Substitutions in a nanobody directed at a YhcH/YjgK/YiaL family protein

The target is a YhcH/YjgK/YiaL family protein from Pasteurellaceae.

Target sequence: MIFGHISNVNPNPYPQAIRLALEYLTKTDFDAMTPGRYSLKGDKIYVQVLDLETKPKAEYLPEIHRTFIDVQYLHAGTEIMAVSPDLGNNPVAIEYDPERDILYYAEVENEQELHCQPGNFAVFFPEDTHRAAIYDGSGKIRKIVVKIALSEIEESL

Starting nanobody, numbered sequentially rather than by an antibody scheme: EVQLVESGGGVVQPGGSLRLSCAASGFIISKNVMSWVRQAPGKGPEWVSRIISESGKTYYADSVKGRFTISRDNSKNTLYLQMNSLRPEDTALYYCARWMEGEGRFSSSSQGTLVTVSS

A model of the two together, with the target as the first chain:
């Protein structure tokens, strides 16, 4: 996983698809956009602009994705993003759904909490369990999720 | 319409037992991931127990392991929480919640049932 702030990120060490996502997040005026799904590269890279209510951590299950990477970016408000490395030994709560590219665990161990302010971003790879939109003082947030197909990372020459 | 109605709360002494019920309508409990959550006065909500839809496998918070048992009765479409060896720290509002697949979180529209453990 990667955790940073969009106002001070060096994109050079990252794969091209992640660099493009971070540049898009830096340059885009999300105040001017409506919630919805926007394509950056067909179905391989797309953007979700989300207006969400934050909820207590107890209301979320840890999740993973198998075929996409999340670049989650907090535009407005505050939230907690919780993360734990997936070691393959977590009990499954909801089986993998290939249409949504998601699996939920019943529990995970050694979960770390990232207290996010506007401008914070996290990159979650398939091995990163996460749950986000956790209440941390703001009842409502605007966040951006850039979804990157894992194939865009593996052959990025 | 989806409804959840909790009952069985009350006042008990330390070491006592209670059985909470959560009657569901508008969905099938056995086809959903269900959770018990509690909220003590002045604190945020705390997860207590979960039961997984397909397997029926159960999970518990460390604070209640060995004392509480989650179960369901599919013929009554009802979720239960058997609470034994109750402690003052178990005093809270208890409610059940259903996993909302479209929202990616547990949700409840119920008011809950109050459990008070005091001498």
């Amino acid at each position: 996983m990667i955790f940073g702030h969009i106002s001070n990120v060096n994109p050079n060490p990252y794969p091209q698809a992640i660099r493009l996502a971070l540049e898009y997040l830096t340059k885009t005026d999300f105040d001017a956009m409506t919630p919805g799904r926007y394509s950056l590269k067909g179905d391989k890279i797309y953007v979700q602009v989300l207006d969400l209510e934050t909820k207590p951590k107890a209301e979320y299950l840890p999740e993973i994705h198998r075929t996409f990477i999340d670049v989650q970016y907090l535009h407005a408000g505050t939230e907690i993003m919780a993360v734990s490395p997936d070691l393959g030994n977590n009990p499954v709560a909801i089986e993998y759904d290939p249409e949504r590219d998601i699996l939920y665990y019943a529990e995970v161990e050694n979960e770390q909490e990232l207290h996010c302010q506007p401008g914070n971003f996290a990159v979650f790879f398939p091995e990163d369990t996460h749950r986000a939109a956790i209440y941390d003082g703001s009842g409502k947030i605007r966040k951006i999720v850039v979804k990157i197909a894992l194939s865009e990372i593996e052959e990025s020459l | 319409e989806v409804q959840l109605v909790e009952s069985g709360g009350g006042v008990v002494q330390p070491g006592g037992s209670l059985r909470l019920s959560c009657a569901a309508s508008g969905f099938i409990i056995s086809k959903n991931v269900m959770s018990w959550v509690r909220q003590a006065p002045g604190k945020g909500p705390e997860w207590v127990s979960r039961i997984i839809s397909e397997s029926g496998k159960t999970y518990y918070a460390d604070s209640v392991k060995g004392r509480f048992t989650i179960s369901r009765d599919n013929s009554k479409n009802t979720l239960y929480l058997q609470m034994n060896s109750l402690r003052p720290e178990d005093t809270a509002l208890y409610y059940c919640a259903r996993w909302m697949e479209g929202e990616g979180r547990f949700s409840s529209s119920s008011q809950g049932t109050l459990v008070t453990v005091s001498s």

All structures and substitution effects come from computation, not from experiment.

1. R50Y+F106Y in the binder greatly reduces predicted binding relative to the starting design, which serves as the parent until a variant improves on it. In the parent, binder R50 hydrogen-bonds to the backbone of target A58 and A106 and lies against target L61. Binder F106 rests on target E59 and L61, and its main chain hydrogen-bonds to that of E59. The variant cannot be placed reliably, so its contacts are unknown, but tyrosine may be unable to reproduce the hydrogen bonds of arginine.

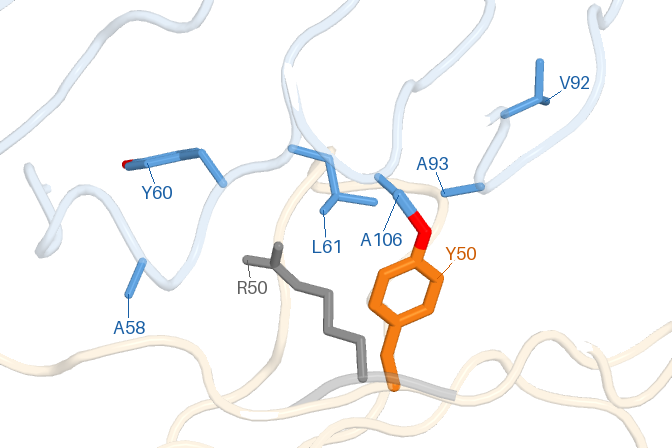
R50Y with target A58, L61 and A106, showing the old side chain in gray, the new in orange and target residues in blue. These views use one predicted model apiece and draw its polar contacts as dashes; the discussion ignores those that don't recur across predictions.

2. With R50F+F106I, the modelled interface deteriorates sharply, and no dependable binding geometry emerges. Phenylalanine at binder position 50 has no side-chain donor for the target backbone, while isoleucine at 106 replaces the flat ring beside target L61 with a branched group. Either change could account for the loss.

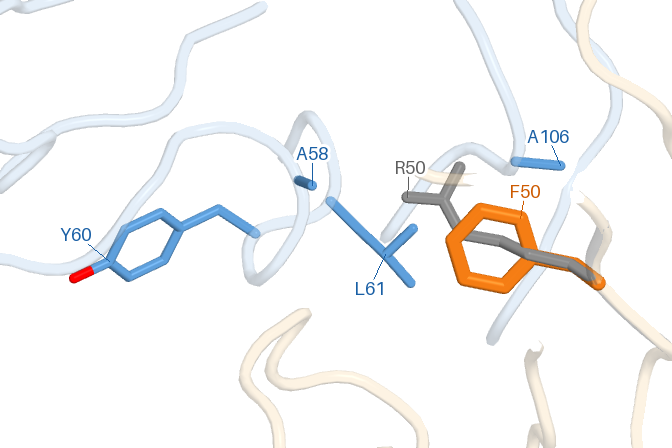
R50F, overlaid on the parent's pose, with target A58, Y60, L61 and A106.

3. R50V+W99L is predicted to weaken binding severely. In the parent, binder W99 spreads its indole across target Y60, L61, I94 and Y104, a largely hydrophobic patch. Leucine probably covers less of this surface, and valine lacks the reach and polarity of R50, although the variant's placement is too uncertain to confirm either explanation.

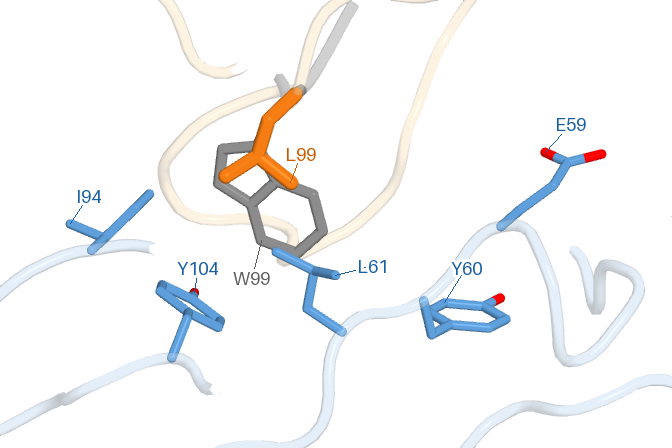
W99L with target Y60, L61, I94 and Y104.

4. The Y59F+F106Y variant is predicted to bind more weakly. Binder F59 still lies on target P91 and A106, and binder Y106 keeps both the packing and the main-chain hydrogen bond of F106. The visible loss is next door, where binder R105 no longer packs against target E59. Removing one hydroxyl and adding another may subtly shift the fit, but the two effects cannot be separated.

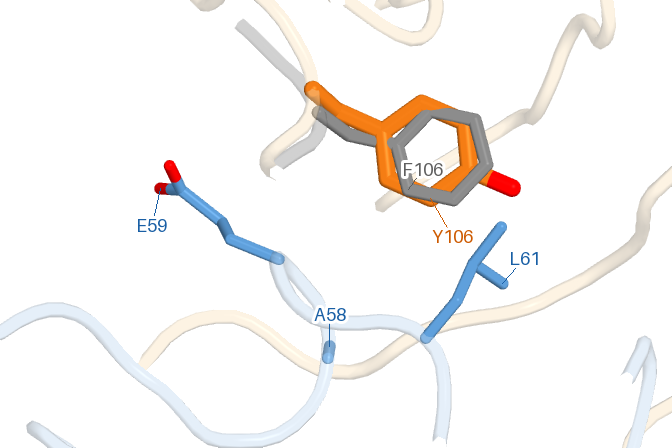
F106Y with target A58, E59 and L61.

5. Predicted binding is much reduced by E101I+F106L, which leaves the nanobody's orientation unresolved. In the parent, binder E101 forms a salt bridge and a backbone hydrogen bond with target R100, although it also sits near the like-charged target D97. Isoleucine cannot form that salt bridge, and leucine removes the aromatic ring at binder position 106; either or both may matter.

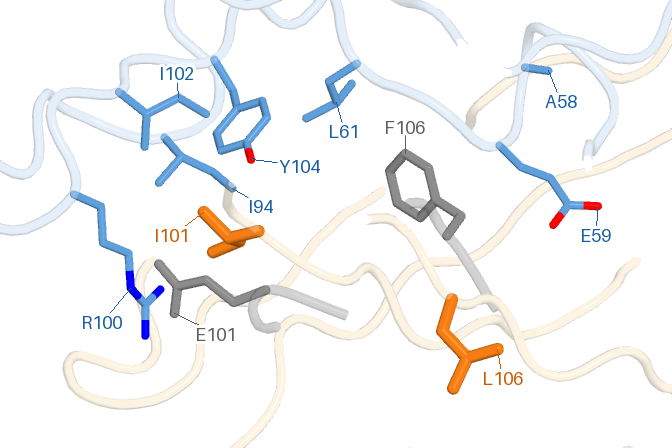
E101I+F106L with target E59, L61, I94 and R100.

6. Y59N+R105G makes the modelled interface deteriorate markedly. Binder R105 ordinarily runs along target K55, E59 and Y60 and forms a salt bridge with E59, despite the nearby positive charge of K55. Glycine removes that side chain, and asparagine offers target P91 and A106 less surface than binder Y59 does. These are plausible costs, though no trustworthy model of the new complex is available.

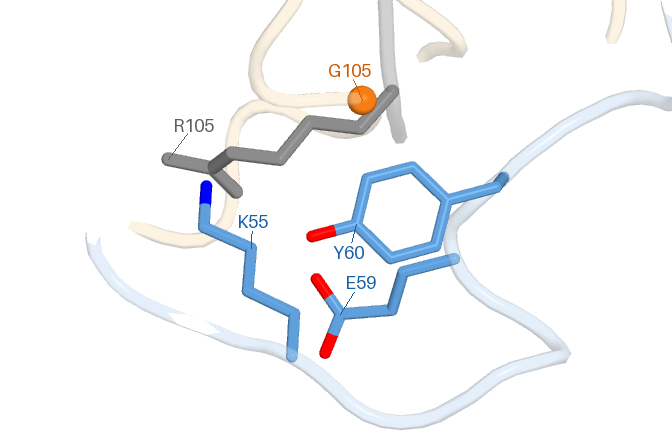
R105G with target K55, E59 and Y60.

7. I52L is predicted to strengthen binding and is carried forward into the new parent. Binder residue 52 sits against target A93 both before and after, so the contacts do not explain the gain. Leucine has the same size as isoleucine but branches farther from the backbone, which may suit this small nonpolar contact better.

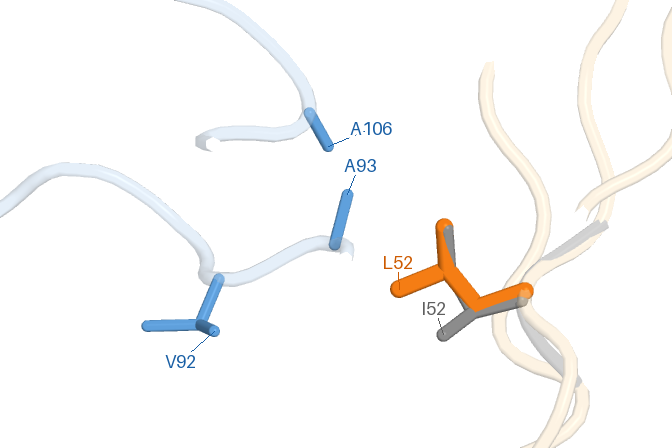
I52L with target V92, A93 and A106.

8. Adding V33G+F106L gives a variant predicted to bind far more weakly, with no well-defined position on the target. Glycine removes the side chain through which binder V33 meets target I94, and leucine again replaces the ring on target E59 and L61. F106L is shared with step 5, which casts suspicion on it without isolating it.

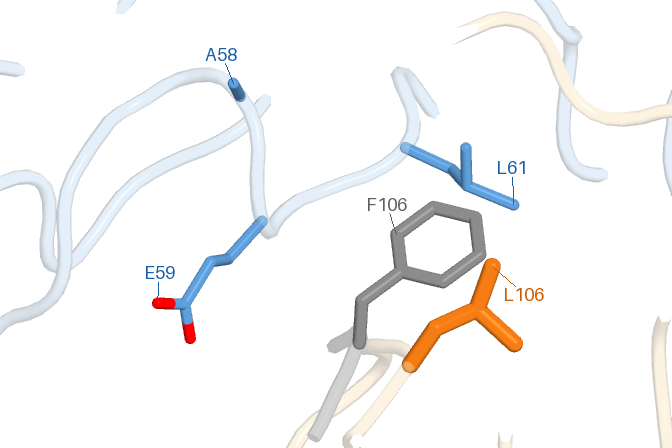
F106L with target A58, E59 and L61.

9. F106K alone greatly reduces predicted binding. A lysine might seem a natural partner for target E59, but the parent engages that residue from position 106 through packing and a main-chain hydrogen bond. The variant has no convincing docked arrangement, suggesting that a flexible, charged side chain cannot replace the ring beside target L61.

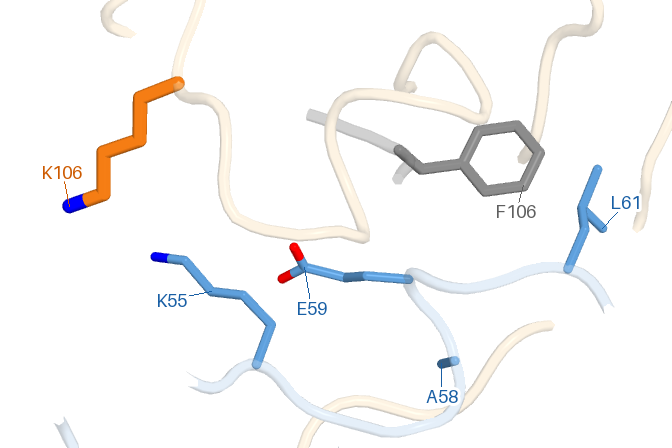
F106K, superposed on the parent's pose, with target K55, E59 and L61.

10. With G102E, predicted binding is essentially unchanged, and the substitution is not retained. Binder G102 has no persistent contact with the target, and E102 only grazes target R100. The charges are complementary, but so marginal an encounter probably contributes little.

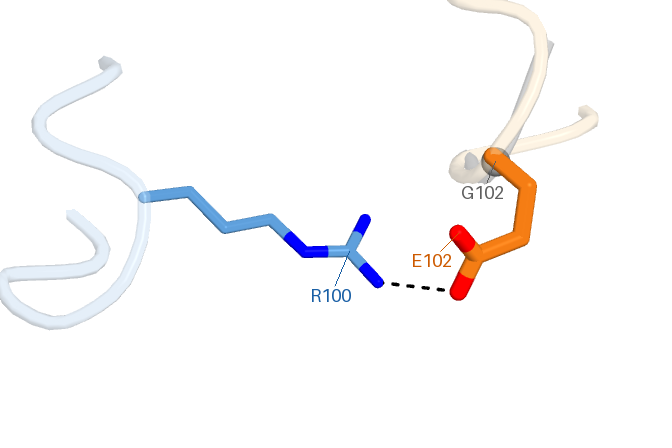
G102E with target R100.

11. The modelled interface deteriorates drastically with W99E+F106T, and the new contacts cannot be assigned. Both of the aromatic binder residues that lie against target L61 are replaced at once. A carboxylate facing a hydrophobic patch is expected to be costly to desolvate, and threonine supplies much less nonpolar surface than phenylalanine.

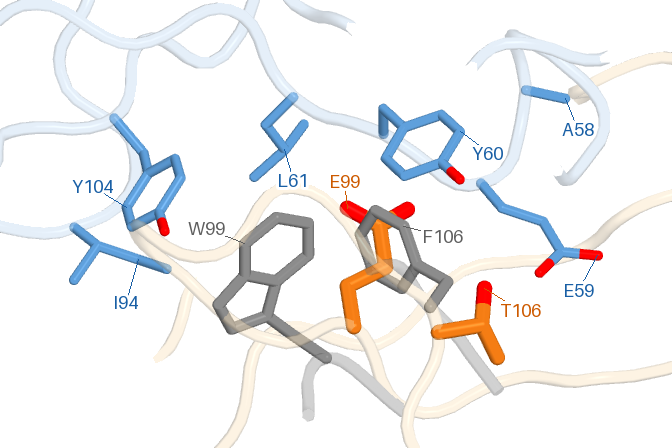
W99E+F106T, placed on the parent's pose, with target E59, L61, I94 and Y104.

12. W99S+F106N is predicted to weaken binding greatly, again without a credible arrangement of the complex. These replacements are small, polar and neutral, so a loss like that of step 11 does not require an added charge. The likelier common cause is the removal of aromatic packing around target L61.

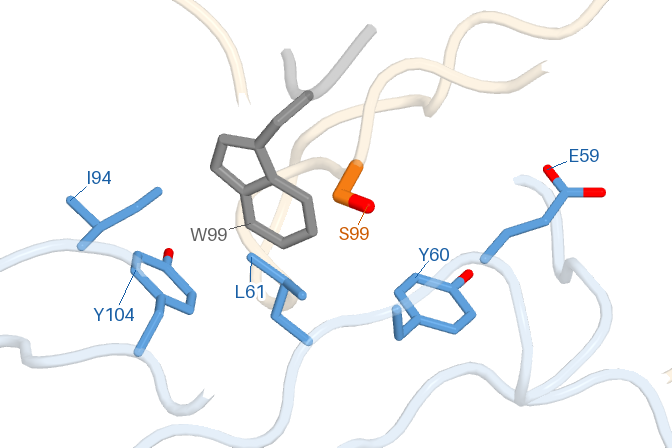
W99S with target Y60, L61, I94 and Y104.

13. The F106R variant is predicted to bind much more weakly, and its location on the target is uncertain. Arginine has a planar end group, yet it appears no more able than lysine to replace phenylalanine against target E59 and L61. With step 9, this suggests that binder position 106 needs nonpolar surface more than a charge complementary to target E59.

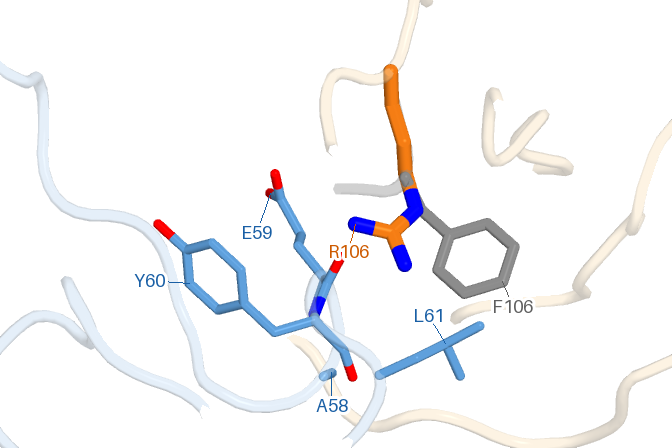
F106R, overlaid on the parent's pose, with target E59, Y60 and L61.

14. Predicted binding is improved by E101Y+G102E, and both substitutions join I52L in the parent. Binder Y101 keeps the backbone hydrogen bond to target R100 and gives up the salt bridge, but it gains packing on target I94 and removes a negative charge from the vicinity of target D97. Binder E102 again only brushes target R100. Because G102E alone is neutral in step 10, E101Y is the probable source of the gain, although the two could cooperate.

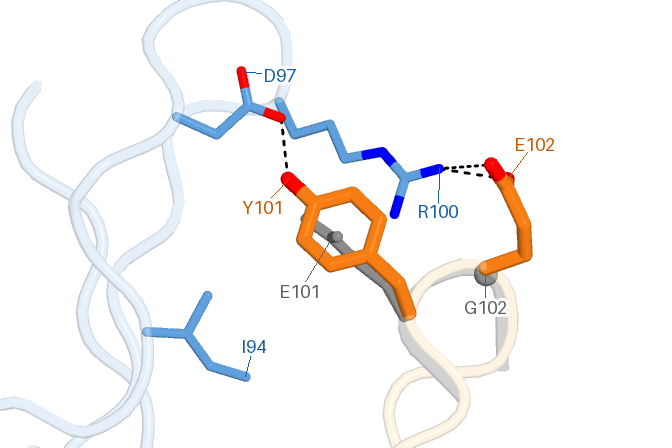
E101Y+G102E with target I94, D97 and R100.

15. R50K+F106Y is predicted to weaken binding substantially. In the current parent, binder R50 lies on target L61 and hydrogen-bonds to the backbone of target A106, whereas K50 makes no lasting contact. Binder Y106 preserves the interactions of F106. The contacts thus point to position 50, where positive charge alone seems insufficient without the reach and hydrogen-bonding geometry of arginine, but a contribution from F106Y cannot be excluded.

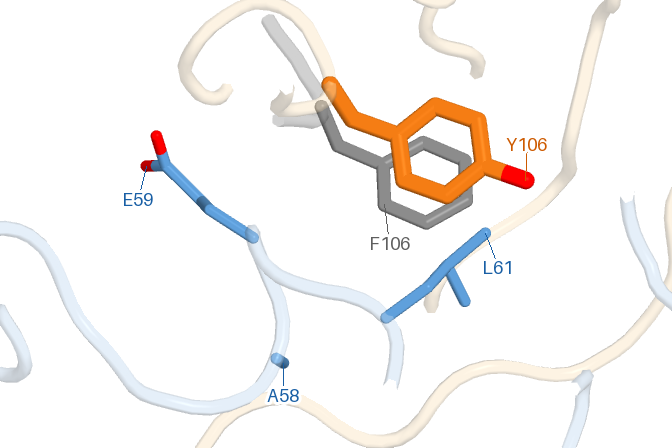
F106Y shown beside target A58, E59 and L61.

16. With Y101D+G104R, the modelled interface deteriorates. Binder D101 retains the backbone hydrogen bond to target R100 but loses the packing on target I94. Binder G104 only skims target Y60 and Y104, and R104 adds equally faint contacts with target E63 and I102. Loss of the tyrosine ring would fit step 14, though the arginine may carry a cost of its own.

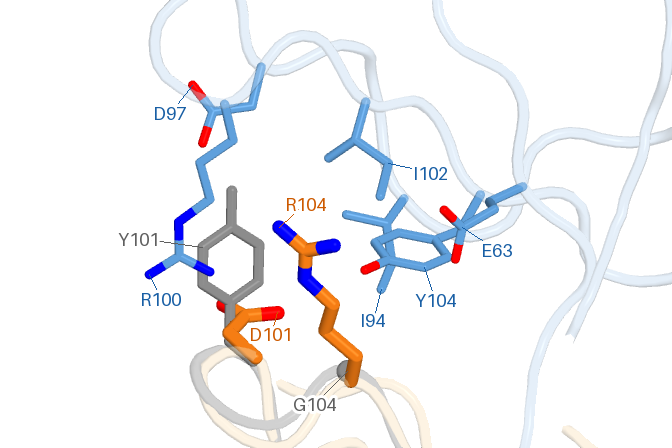
Y101D+G104R with target E63, I94, R100, I102 and Y104.

17. The N32Y+E54K variant is predicted to bind more tightly and becomes the parent. Neither binder position contacts the target consistently, before or after substitution, so the contacts leave the gain unexplained. An effect on loop conformation or overall charge is possible, and neither substitution can be credited alone.

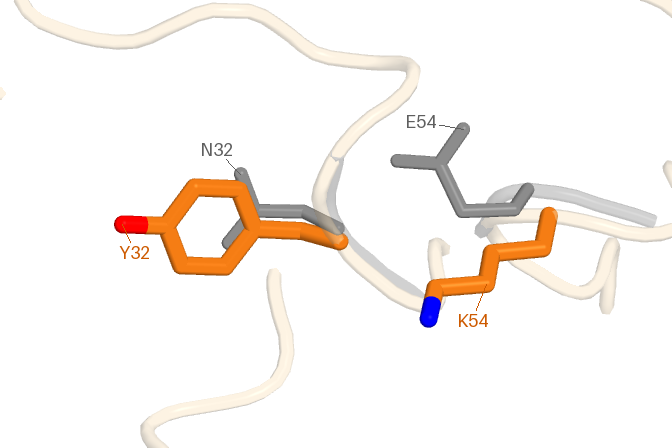
N32Y+E54K, with no target residue near enough to be drawn.

The best design overall is that of step 17, carrying N32Y+I52L+E54K+E101Y+G102E. Its predicted binding is greatly improved over the starting nanobody, and its interface is modelled with confidence.

Final sequence: EVQLVESGGGVVQPGGSLRLSCAASGFIISKYVMSWVRQAPGKGPEWVSRILSKSGKTYYADSVKGRFTISRDNSKNTLYLQMNSLRPEDTALYYCARWMYEEGRFSSSSQGTLVTVSS

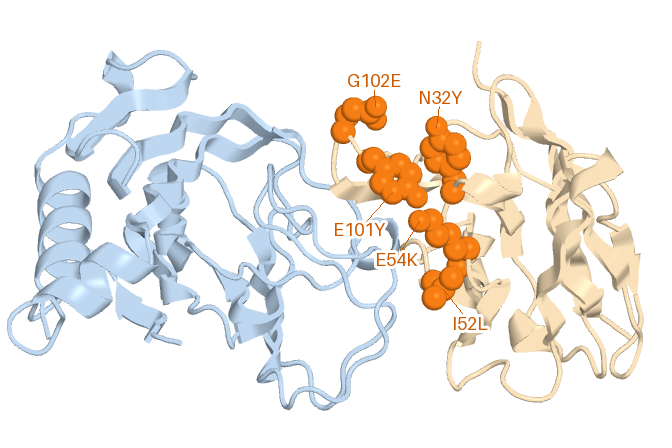
The whole final complex, with the target in pale blue, the binder in pale orange and side chains that differ from the start as orange spheres.

Against this target, the predictions favor a binder that surrounds target L61 with large, flat groups: W99, which also reaches target I94 and Y104; F106, which also pairs with the backbone of target E59; and R50, which hydrogen-bonds to the backbone of target A106. Around this core they favor leucine at binder position 52, against target A93, and probably tyrosine rather than an acidic residue at 101, against target I94. They also support keeping binder V33 on target I94, binder Y59 on target P91 and A106, and the salt bridge from binder R105 to target E59. The evidence for these three residues, as for R50 and W99, comes only from paired substitutions.

The clearest change to avoid is a positive side chain at binder position 106, which alone is predicted to weaken binding greatly. Every variant that replaces R50 or shrinks W99 also fares poorly, as do pairs of apparently conservative changes that include F106Y. The predicted gains all leave these core residues intact and alter positions around or away from them.